The target is ribosomal RNA large subunit methyltransferase H from Alcanivorax borkumensis.

Target sequence: MHLVLLAIGTRMPAWVTEGFNEYQKRMPPDMRLTLEEIPMPKRGKGDAGSQIRAEADALRKRLETIVKKSPGAKTVALEVNGRALDTHALSRKLGELKDVGQDLVLLVGGPDGLCPELSASAHERWSLSNLTLPHPLVRVLLAEQLYRGWTLLTGHPYHR

Starting minibinder: GMLEKMKKIKEIFERQGQDENAAVQAALAERYEKGTPEQQERYAEITYFAARRDPEAKKVYNQ

The predicted pose of the binder on its target:
């Protein structure tokens, strides 16, 4: 199975990229993690709603391409108000997806969050504790959580 | 301990004019103080990724 993190924002600080890569390289061949960055759409100075909608359009276009190549993929919106998943719950979800060979696409919005319409169109909405942290951190923290979830699923001693 | 290191690293980034990285450390320190052991491990490891790129911050982290 393949875990795709589809995230708004490019050109992050080098330590963010390096941090993400540390967890990505630890992921197993049968549960690979990929980051797909979407550039923030270029617009004139507008409100947060206009920015969020433009981000959603960009996310939808890329998501459509991903789903075309993996039609059975589960699409999940990451939102503060989604279903709260701790490490054990996340691990169980990963195990269920792996058992049926279903790919996972996680949608991560920009600093102002995901467009509500895009979020509603996802199969599920999850809340992970890192979503309220500064925007550059979110992808690194998500990578760590996904790795930790896999280690729990397989009995790897990383999780304590 | 680690919370004090995170606060010192925040101050180092502030003094250097690295405002975004300082804000990141402030957010991590706040959550570390109230975190579970798992969350604390996560925040400490993320602090290392930021700190290791700055010689002064790396020294503090490795004390």
């Amino acid at each position: 199975m393949h875990l795709v993190l589809l995230a708004i924002g490019t050109r992050m600080p080098a330590w963010v990229t390096e941090g993400f890569n540390e967890y990505q390289k630890r992921m197993p061949p049968d549960m690979r993690l990929t980051l797909e960055e979407i550039p923030m759409p270029k617009r004139g100075k507008g409100d947060a709603g206009s920015q969020i909608r433009a981000e959603a359009d960009a996310l939808r276009k890329r998501l459509e391409t991903i789903v075309k190549k993996s039609p059975g993929a589960k699409t999940v919106a990451l939102e503060v108000n989604g279903r709260a998943l701790d490490t054990h719950a996340l691990s169980r979800k990963l195990g269920e997806l792996k058992d049926v060979g279903q790919d996972l696409v996680l949608l991560v919005g920009g600093p102002d969050g995901l467009c509500p319409e895009l979020s509603a169109s996802a199969h599920e909405r999850w809340s992970l504790s890192n979503l309220t942290l500064p925007h550059p951190l979110v992808r690194v923290l998500l990578a760590e959580q996904l790795y930790r979830g896999w280690t729990l699923l397989t009995g790897h001693p990383y999780h304590r | 301990g680690m919370l004090e290191k995170m606060k010192k690293i925040k101050e180092i980034f502030e003094r250097q004019g690295q405002d975004e990285n300082a804000a990141v450390q402030a957010a991590l320190a706040e959550r570390y103080e109230k975190g579970t052991p798992e969350q604390q491990e996560r925040y400490a490891e993320i602090t290392y990724f930021a700190a290791r790129r700055d010689p002064e911050a790396k020294k503090v982290y490795n004390q």

All structures here, and all verdicts on whether a substitution helps, harms or preserves binding, are computed rather than measured.

What does F49L+A50M do, when the binder's Phe49, on helix 3, lies against target Gly19, Glu22 and Tyr23, and its Ala50 touches target Trp15?

Prediction: The pair is advantageous and becomes the working design. Leu49 gives up Glu22, while Met50 stays on Trp15. The longer methionine may cover the indole better, but this step cannot separate the substitutions.

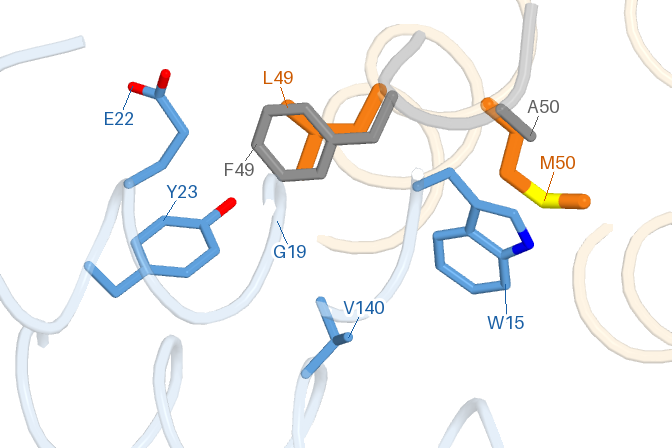
F49L+A50M, with old side chains gray, new ones orange, and target Trp15, Gly19, Glu22 and Tyr23 blue. In every panel, a dashed line is a polar contact in that particular model; a bond that most other predictions lack is treated as absent in the text.

What about R31L+R42K? Binder Arg31, on helix 2, touches target Leu131 and Leu133 and hydrogen-bonds to the Thr132 backbone; binder Arg42 meets target Leu141 and Gln145 and salt-bridges Glu144.

Prediction: This scores below the working design. Leu31 keeps the leucine contacts without the hydrogen bond, and Lys42 keeps the salt bridge. Packing lost elsewhere, at target Trp15 and Tyr23, may contribute.

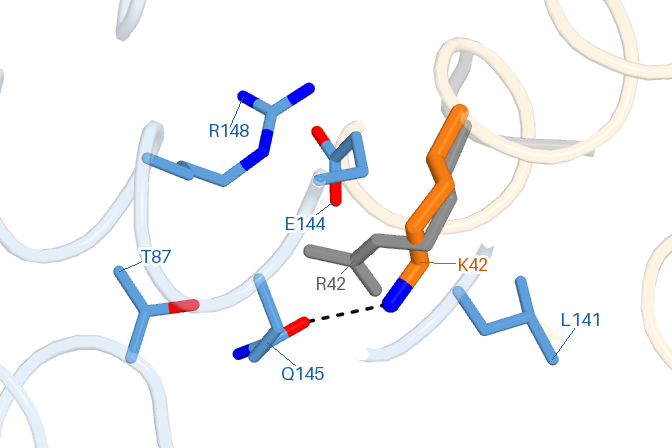
R42K beside target Leu141, Glu144 and Gln145.

How does M50V fare, shortening the binder side chain that rests on target Trp15?

Prediction: It is tolerated, though not adopted. Val50 still reaches Trp15, so a small branched hydrophobe apparently suffices.

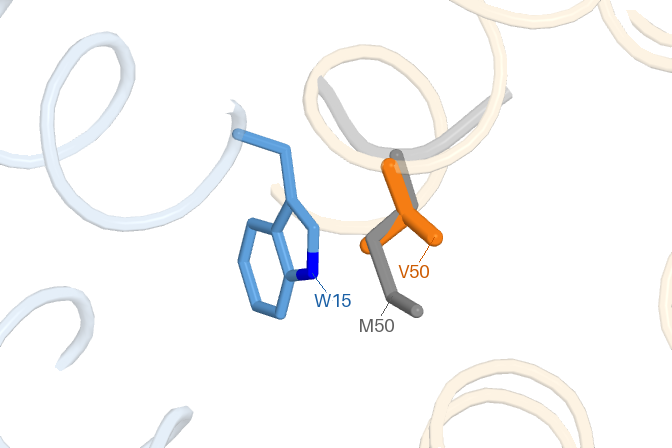
M50V beside target Trp15.

And L49I+M50A, where binder Leu49 touches target Gly19 and Tyr23, and binder Met50 covers target Trp15?

Prediction: The score is about level, and the working design stands. Both replacements retain those partners, which cautions against treating methionine as essential.

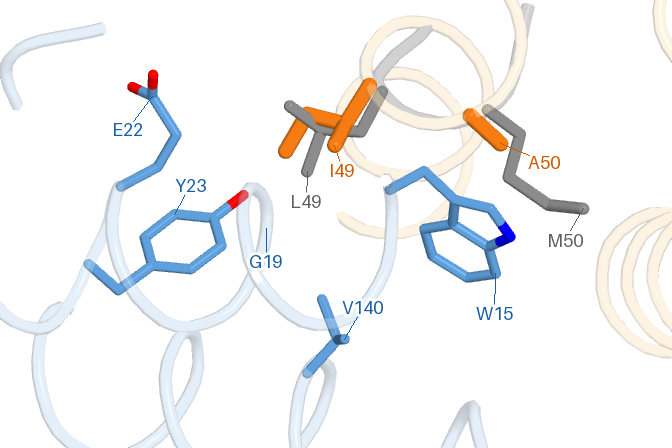
L49I+M50A near target Trp15, Gly19 and Tyr23.

Binder Glu45 hydrogen-bonds to target Tyr23 and Tyr158 but sits near the target's negative Glu144. What follows from E45Q?

Prediction: Binding is essentially unchanged, and Glu45 stays. Gln45 keeps the hydrogen bonds and leans on target Tyr158 and Arg160. Any relief of repulsion may be offset by contacts lost at binder Val24.

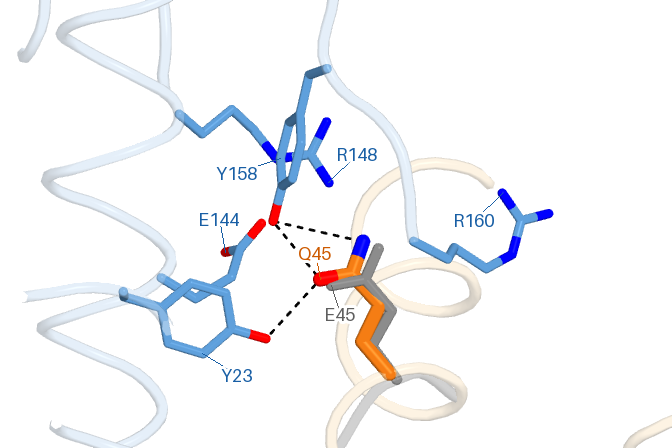
E45Q among target Tyr23, Glu144, Tyr158 and Arg160.

What does the same exchange do as E38Q, where binder Glu38 hydrogen-bonds to target Thr87 and touches Arg148?

Prediction: It is severely damaging. The binder shifts, with Gln38 bonding to the target backbone at Pro157, Tyr158 and His159, and binder Asn21 losing its hydrogen bond to target Trp15. The new amide may favor a poorer placement.

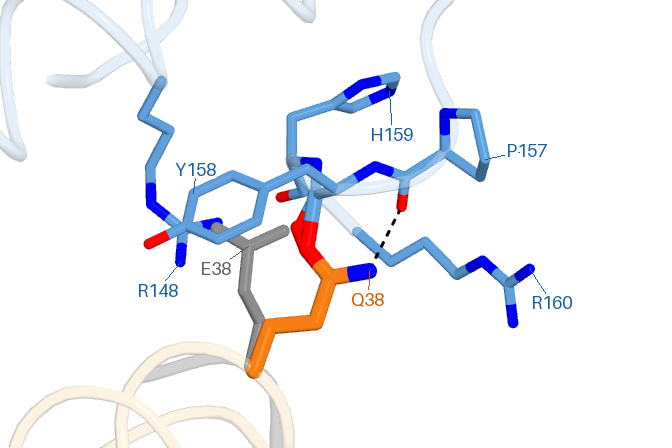
E38Q near target Pro157, Tyr158 and His159, with the old binder laid onto the new pose.

What happens with R42K+E45P+R53Q? Binder Arg42 and Arg53 form salt bridges with target Glu144 and Glu18 respectively, while Glu45 bonds to the target tyrosines.

Prediction: The combination scores far below the working design. Those polar links vanish, leaving Lys42 against target Gln145, Pro45 against Glu144 and Gln53 against Trp15. Their loss is a plausible cause, though no single substitution can be blamed.

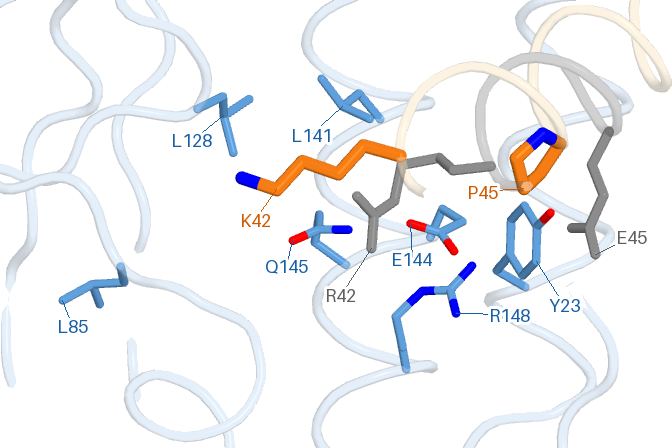
R42K+E45P near target Tyr23, Glu144 and Gln145.

What if L49F restores the binder's original ring where Leu49 meets target Gly19 and Tyr23?

Prediction: It scores slightly above the working design and is kept. Phe49 regains target Glu22, probably through its broader surface. Only A50M now differs from the start, which points to methionine as the source of the first gain.

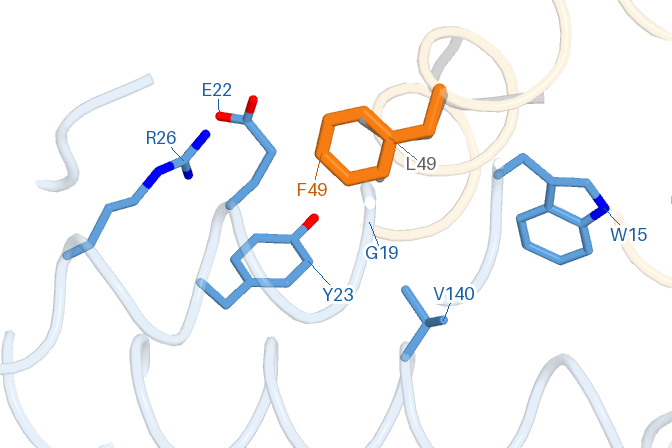
L49F against target Gly19, Glu22 and Tyr23.

With Phe49 back, how does M50V affect the binder's contact with target Trp15?

Prediction: Valine is again tolerated, and Met50 remains. The Trp15 contact survives, suggesting that it does not need methionine's length.

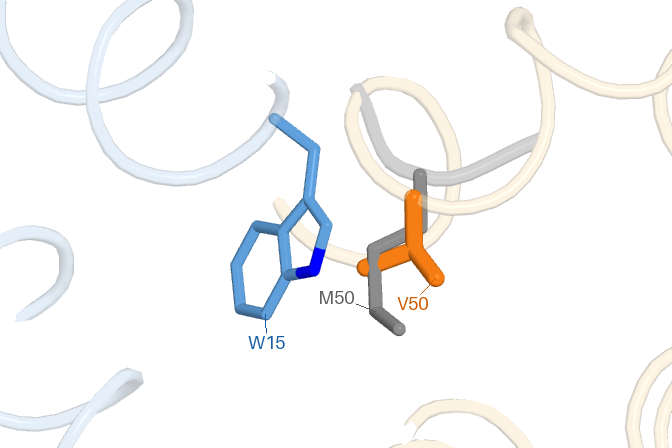
M50V next to target Trp15.

Binder Arg52 forms salt bridges with target Glu18 and Glu22. What comes of R52A?

Prediction: Binding weakens slightly. Ala52 has no lasting target contact, and the modest cost may reflect water screening these charge pairs.

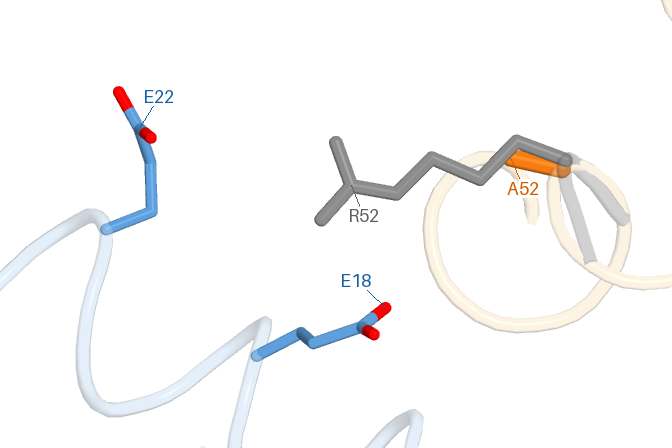
R52A opposite target Glu18 and Glu22.

How about R31L+R42S? Binder Arg31 contacts target Thr132 and Leu133, while binder Arg42 pairs with target Glu144 close to the positive Arg148.

Prediction: The pair is slightly advantageous and carries forward. Leu31 nestles against target Leu131 and Leu133, and Ser42 hydrogen-bonds to target Glu144, Gln145 and Arg148. Unlike the earlier lysine, serine brings no positive charge near Arg148, which may explain the difference, though binder position 49 has also changed.

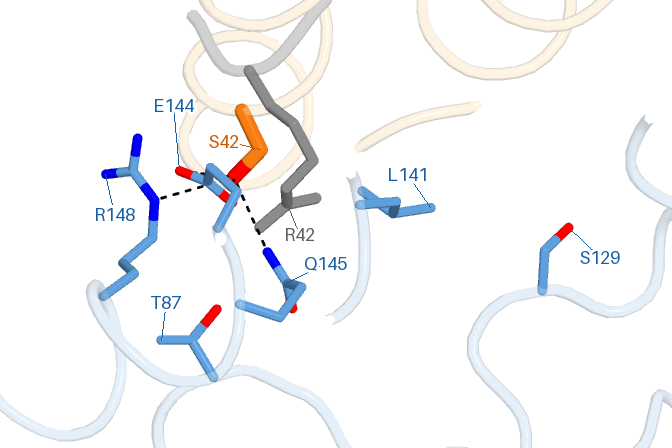
R42S among target Glu144, Gln145 and Arg148.

What would you expect of E30Y+E38S, given that binder Glu30 touches target Leu131 and binder Glu38 touches target Thr87?

Prediction: The step is damaging. Tyr30 keeps Leu131, but binder Leu31 loses its leucine contacts, and Ser38 only grazes target Thr87 and Arg148. Either loss could matter.

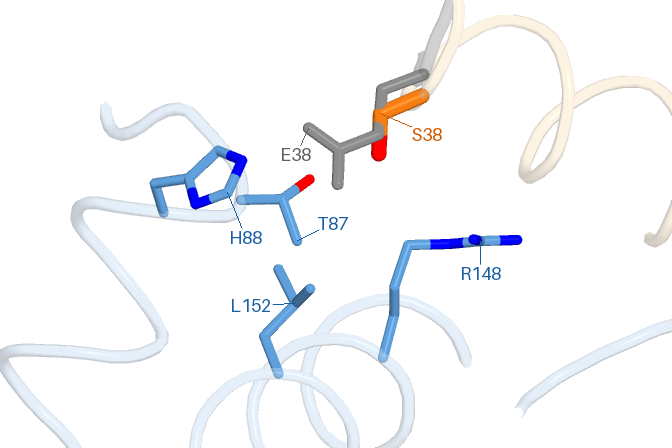
E38S near target Thr87 and Arg148.

And E38Y+F49Y+R53M? Binder Glu38 meets target Thr87, Phe49 spans target Gly19, Glu22 and Tyr23, and Arg53 touches target Trp15 while pairing with Glu18.

Prediction: Together they weaken binding. Tyr38 spreads over target Thr87, His88, Arg148 and Leu152, Tyr49 trades Gly19 for a hydrogen bond to target Arg26, and Met53 packs without a salt bridge. The added surface perhaps cannot repay the lost polar link to Glu18.

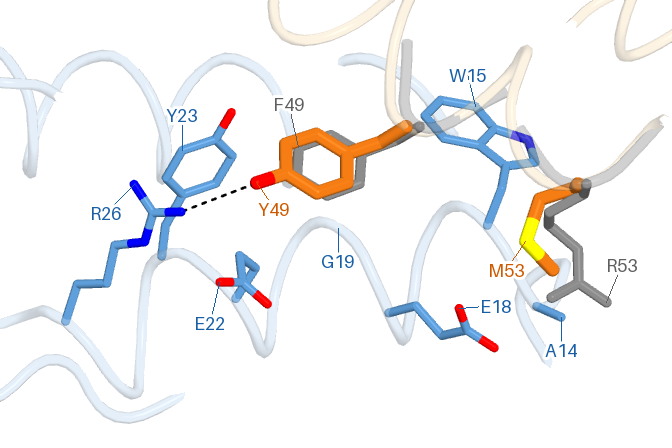
F49Y+R53M beside target Trp15, Glu18, Tyr23 and Arg26.

Where does E20V+E38L+S42H lead, with binder Glu20 on target Pro136, Glu38 on target Thr87, and Ser42 bonded to target Glu144, Gln145 and Arg148?

Prediction: It scores below the working design. Val20 keeps Pro136, Leu38 moves to target Arg148 and Tyr158, and His42 retains a bond to Glu144 while reaching target Tyr23, Tyr147 and Tyr158. Its bulk may unseat binder helix 2, which loses contacts with target Leu133 and Pro134.

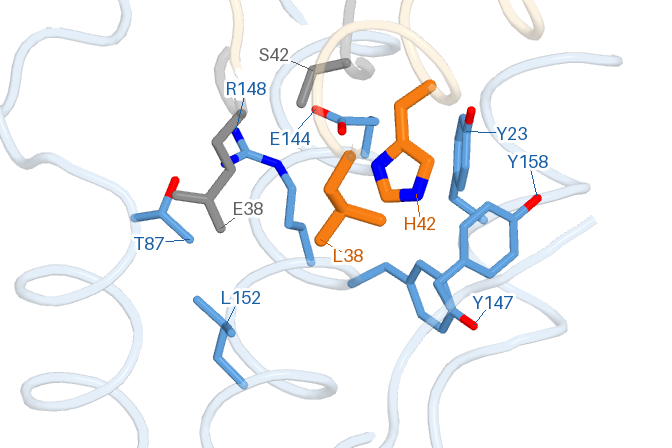
E38L+S42H among target Glu144, Tyr147, Arg148 and Tyr158.

Binder Val24 sits among target Trp15, Pro134 and Leu137. What does V24I change?

Prediction: It is tolerated but not retained. Ile24 also reaches target Pro136, yet valine seems to fill this nonpolar patch adequately.

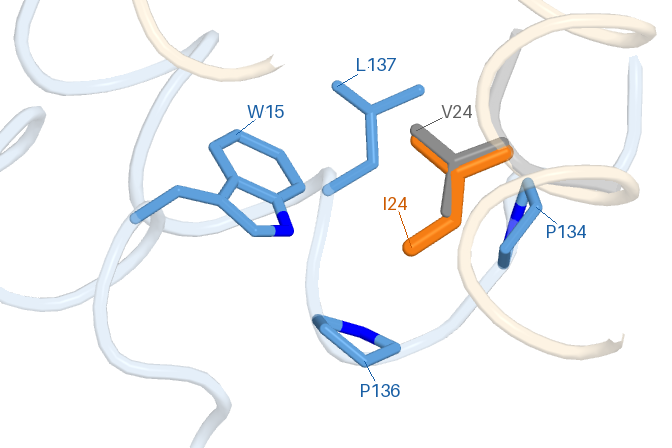
V24I amid target Trp15, Pro134, Pro136 and Leu137.

What of Q18L+E45I? The binder's loop residue Gln18 has no stable target partner, while its Glu45 now touches target Tyr158 and salt-bridges Arg160.

Prediction: The score hardly moves, so the working design stays. Leu18 remains unengaged and Ile45 keeps only Tyr158, suggesting that this salt bridge is dispensable.

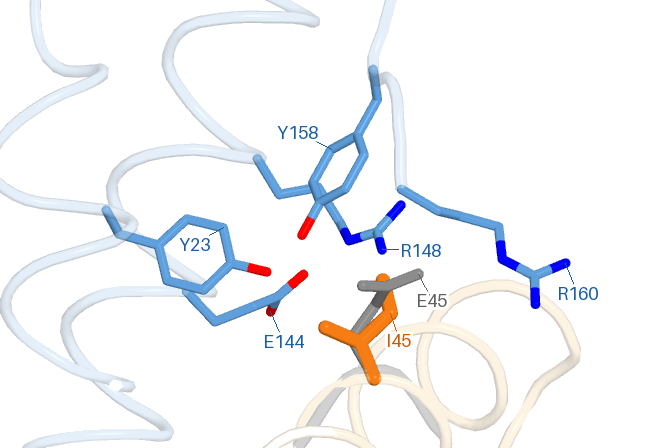
E45I near target Tyr158 and Arg160.

How do the large rings of E20W+R53Y fare, replacing binder Glu20 at target Pro136 and binder Arg53 at target Trp15 and Glu18?

Prediction: They weaken binding greatly. Trp20 adds target Pro134, and Tyr53 hydrogen-bonds to Glu18 but leaves Trp15. Neither binder position 52 nor 53 now salt-bridges Glu18, which may be the main cost.

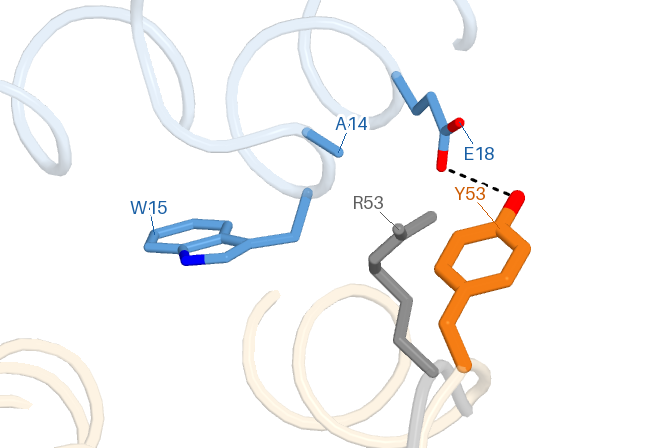
R53Y beside target Ala14, Trp15 and Glu18.

What about Q25L+R53H, where binder Gln25 has no steady partner and binder Arg53 holds target Trp15 and Glu18?

Prediction: The pair strengthens binding and joins the working design. His53 hydrogen-bonds to Glu18, and this time binder Arg52 keeps its salt bridge. Leu25 stays off the target but might stabilize helix 2; the contacts do not clearly explain the gain.

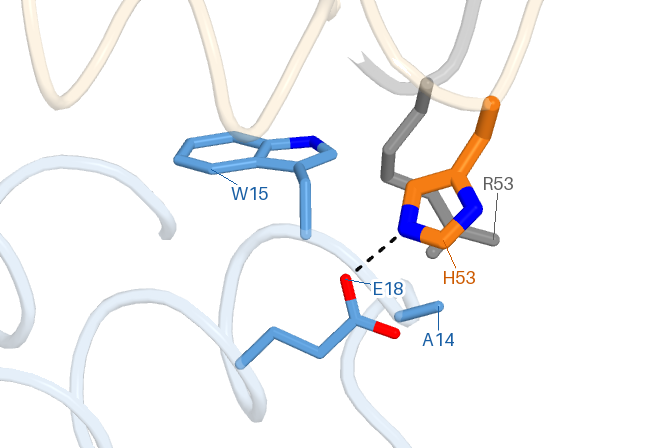
R53H beside target Ala14, Trp15 and Glu18.

What results from K10A+E45P+M50V? Binder Lys10, on helix 1, makes no lasting target contact, Glu45 now bonds to target Tyr23 and Arg26, and Met50 touches target Trp15.

Prediction: This scores slightly above the working design and is adopted. Ala10 stays clear, Pro45 merely brushes target Tyr23 and Arg160, and Val50 keeps Trp15. The benefit may be indirect, as binder Leu31, Ser42 and His53 pick up target Leu133, Gln145 and Trp15 respectively.

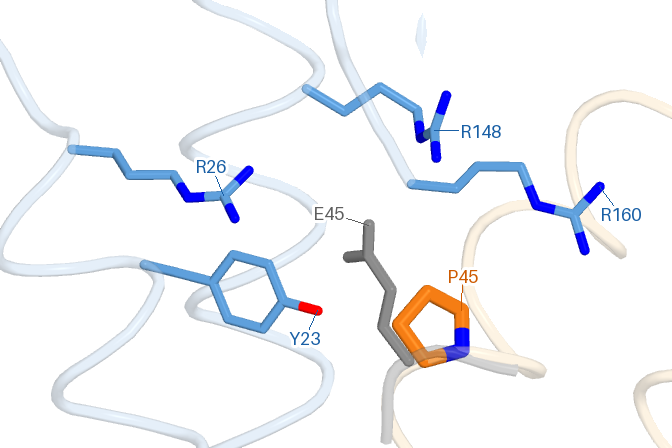
E45P near target Tyr23, Arg26 and Arg160.

The best design overall carries K10A+Q25L+R31L+R42S+E45P+A50V+R53H and is predicted to bind far better than the start.

Final sequence: GMLEKMKKIAEIFERQGQDENAAVLAALAELYEKGTPEQQESYAPITYFVARHDPEAKKVYNQ

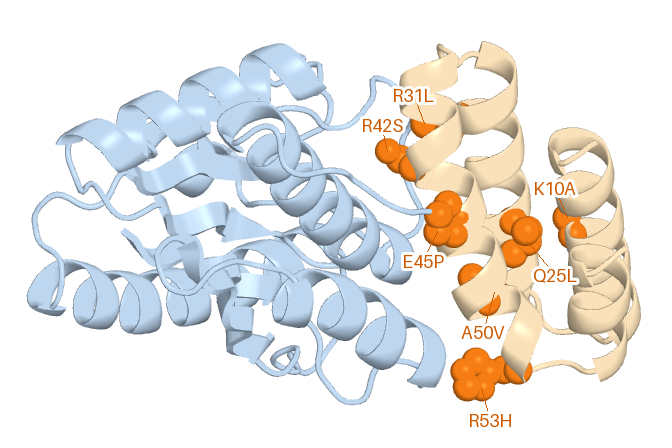
The final complex, target pale blue and binder pale orange, with side chains that differ from the start as orange spheres.

So what does this target want? The predictions favor a nonpolar face on binder helices 2 and 3. Binder Val24, Ala27, Leu28 and Leu31 cover the target stretch from Leu131 to Leu137, while binder Tyr43 and Ile46 meet target Leu141. Phenylalanine at binder position 49 lies over target Gly19 and Tyr23, and methionine or valine at 50 suits target Trp15, which also hydrogen-bonds to binder Asn21.

Around that face, they favor polar partners: binder Arg52 and His53 for target Glu18, binder Glu41 for target Arg148, and a small, neutral serine at 42 between target Glu144 and Arg148. Binder position 45 is permissive. The predictions disfavor stripping Glu18 of its salt bridges, and every step that replaces binder Glu38 or puts lysine or histidine at 42 scores lower, although among these only E38Q is tested alone.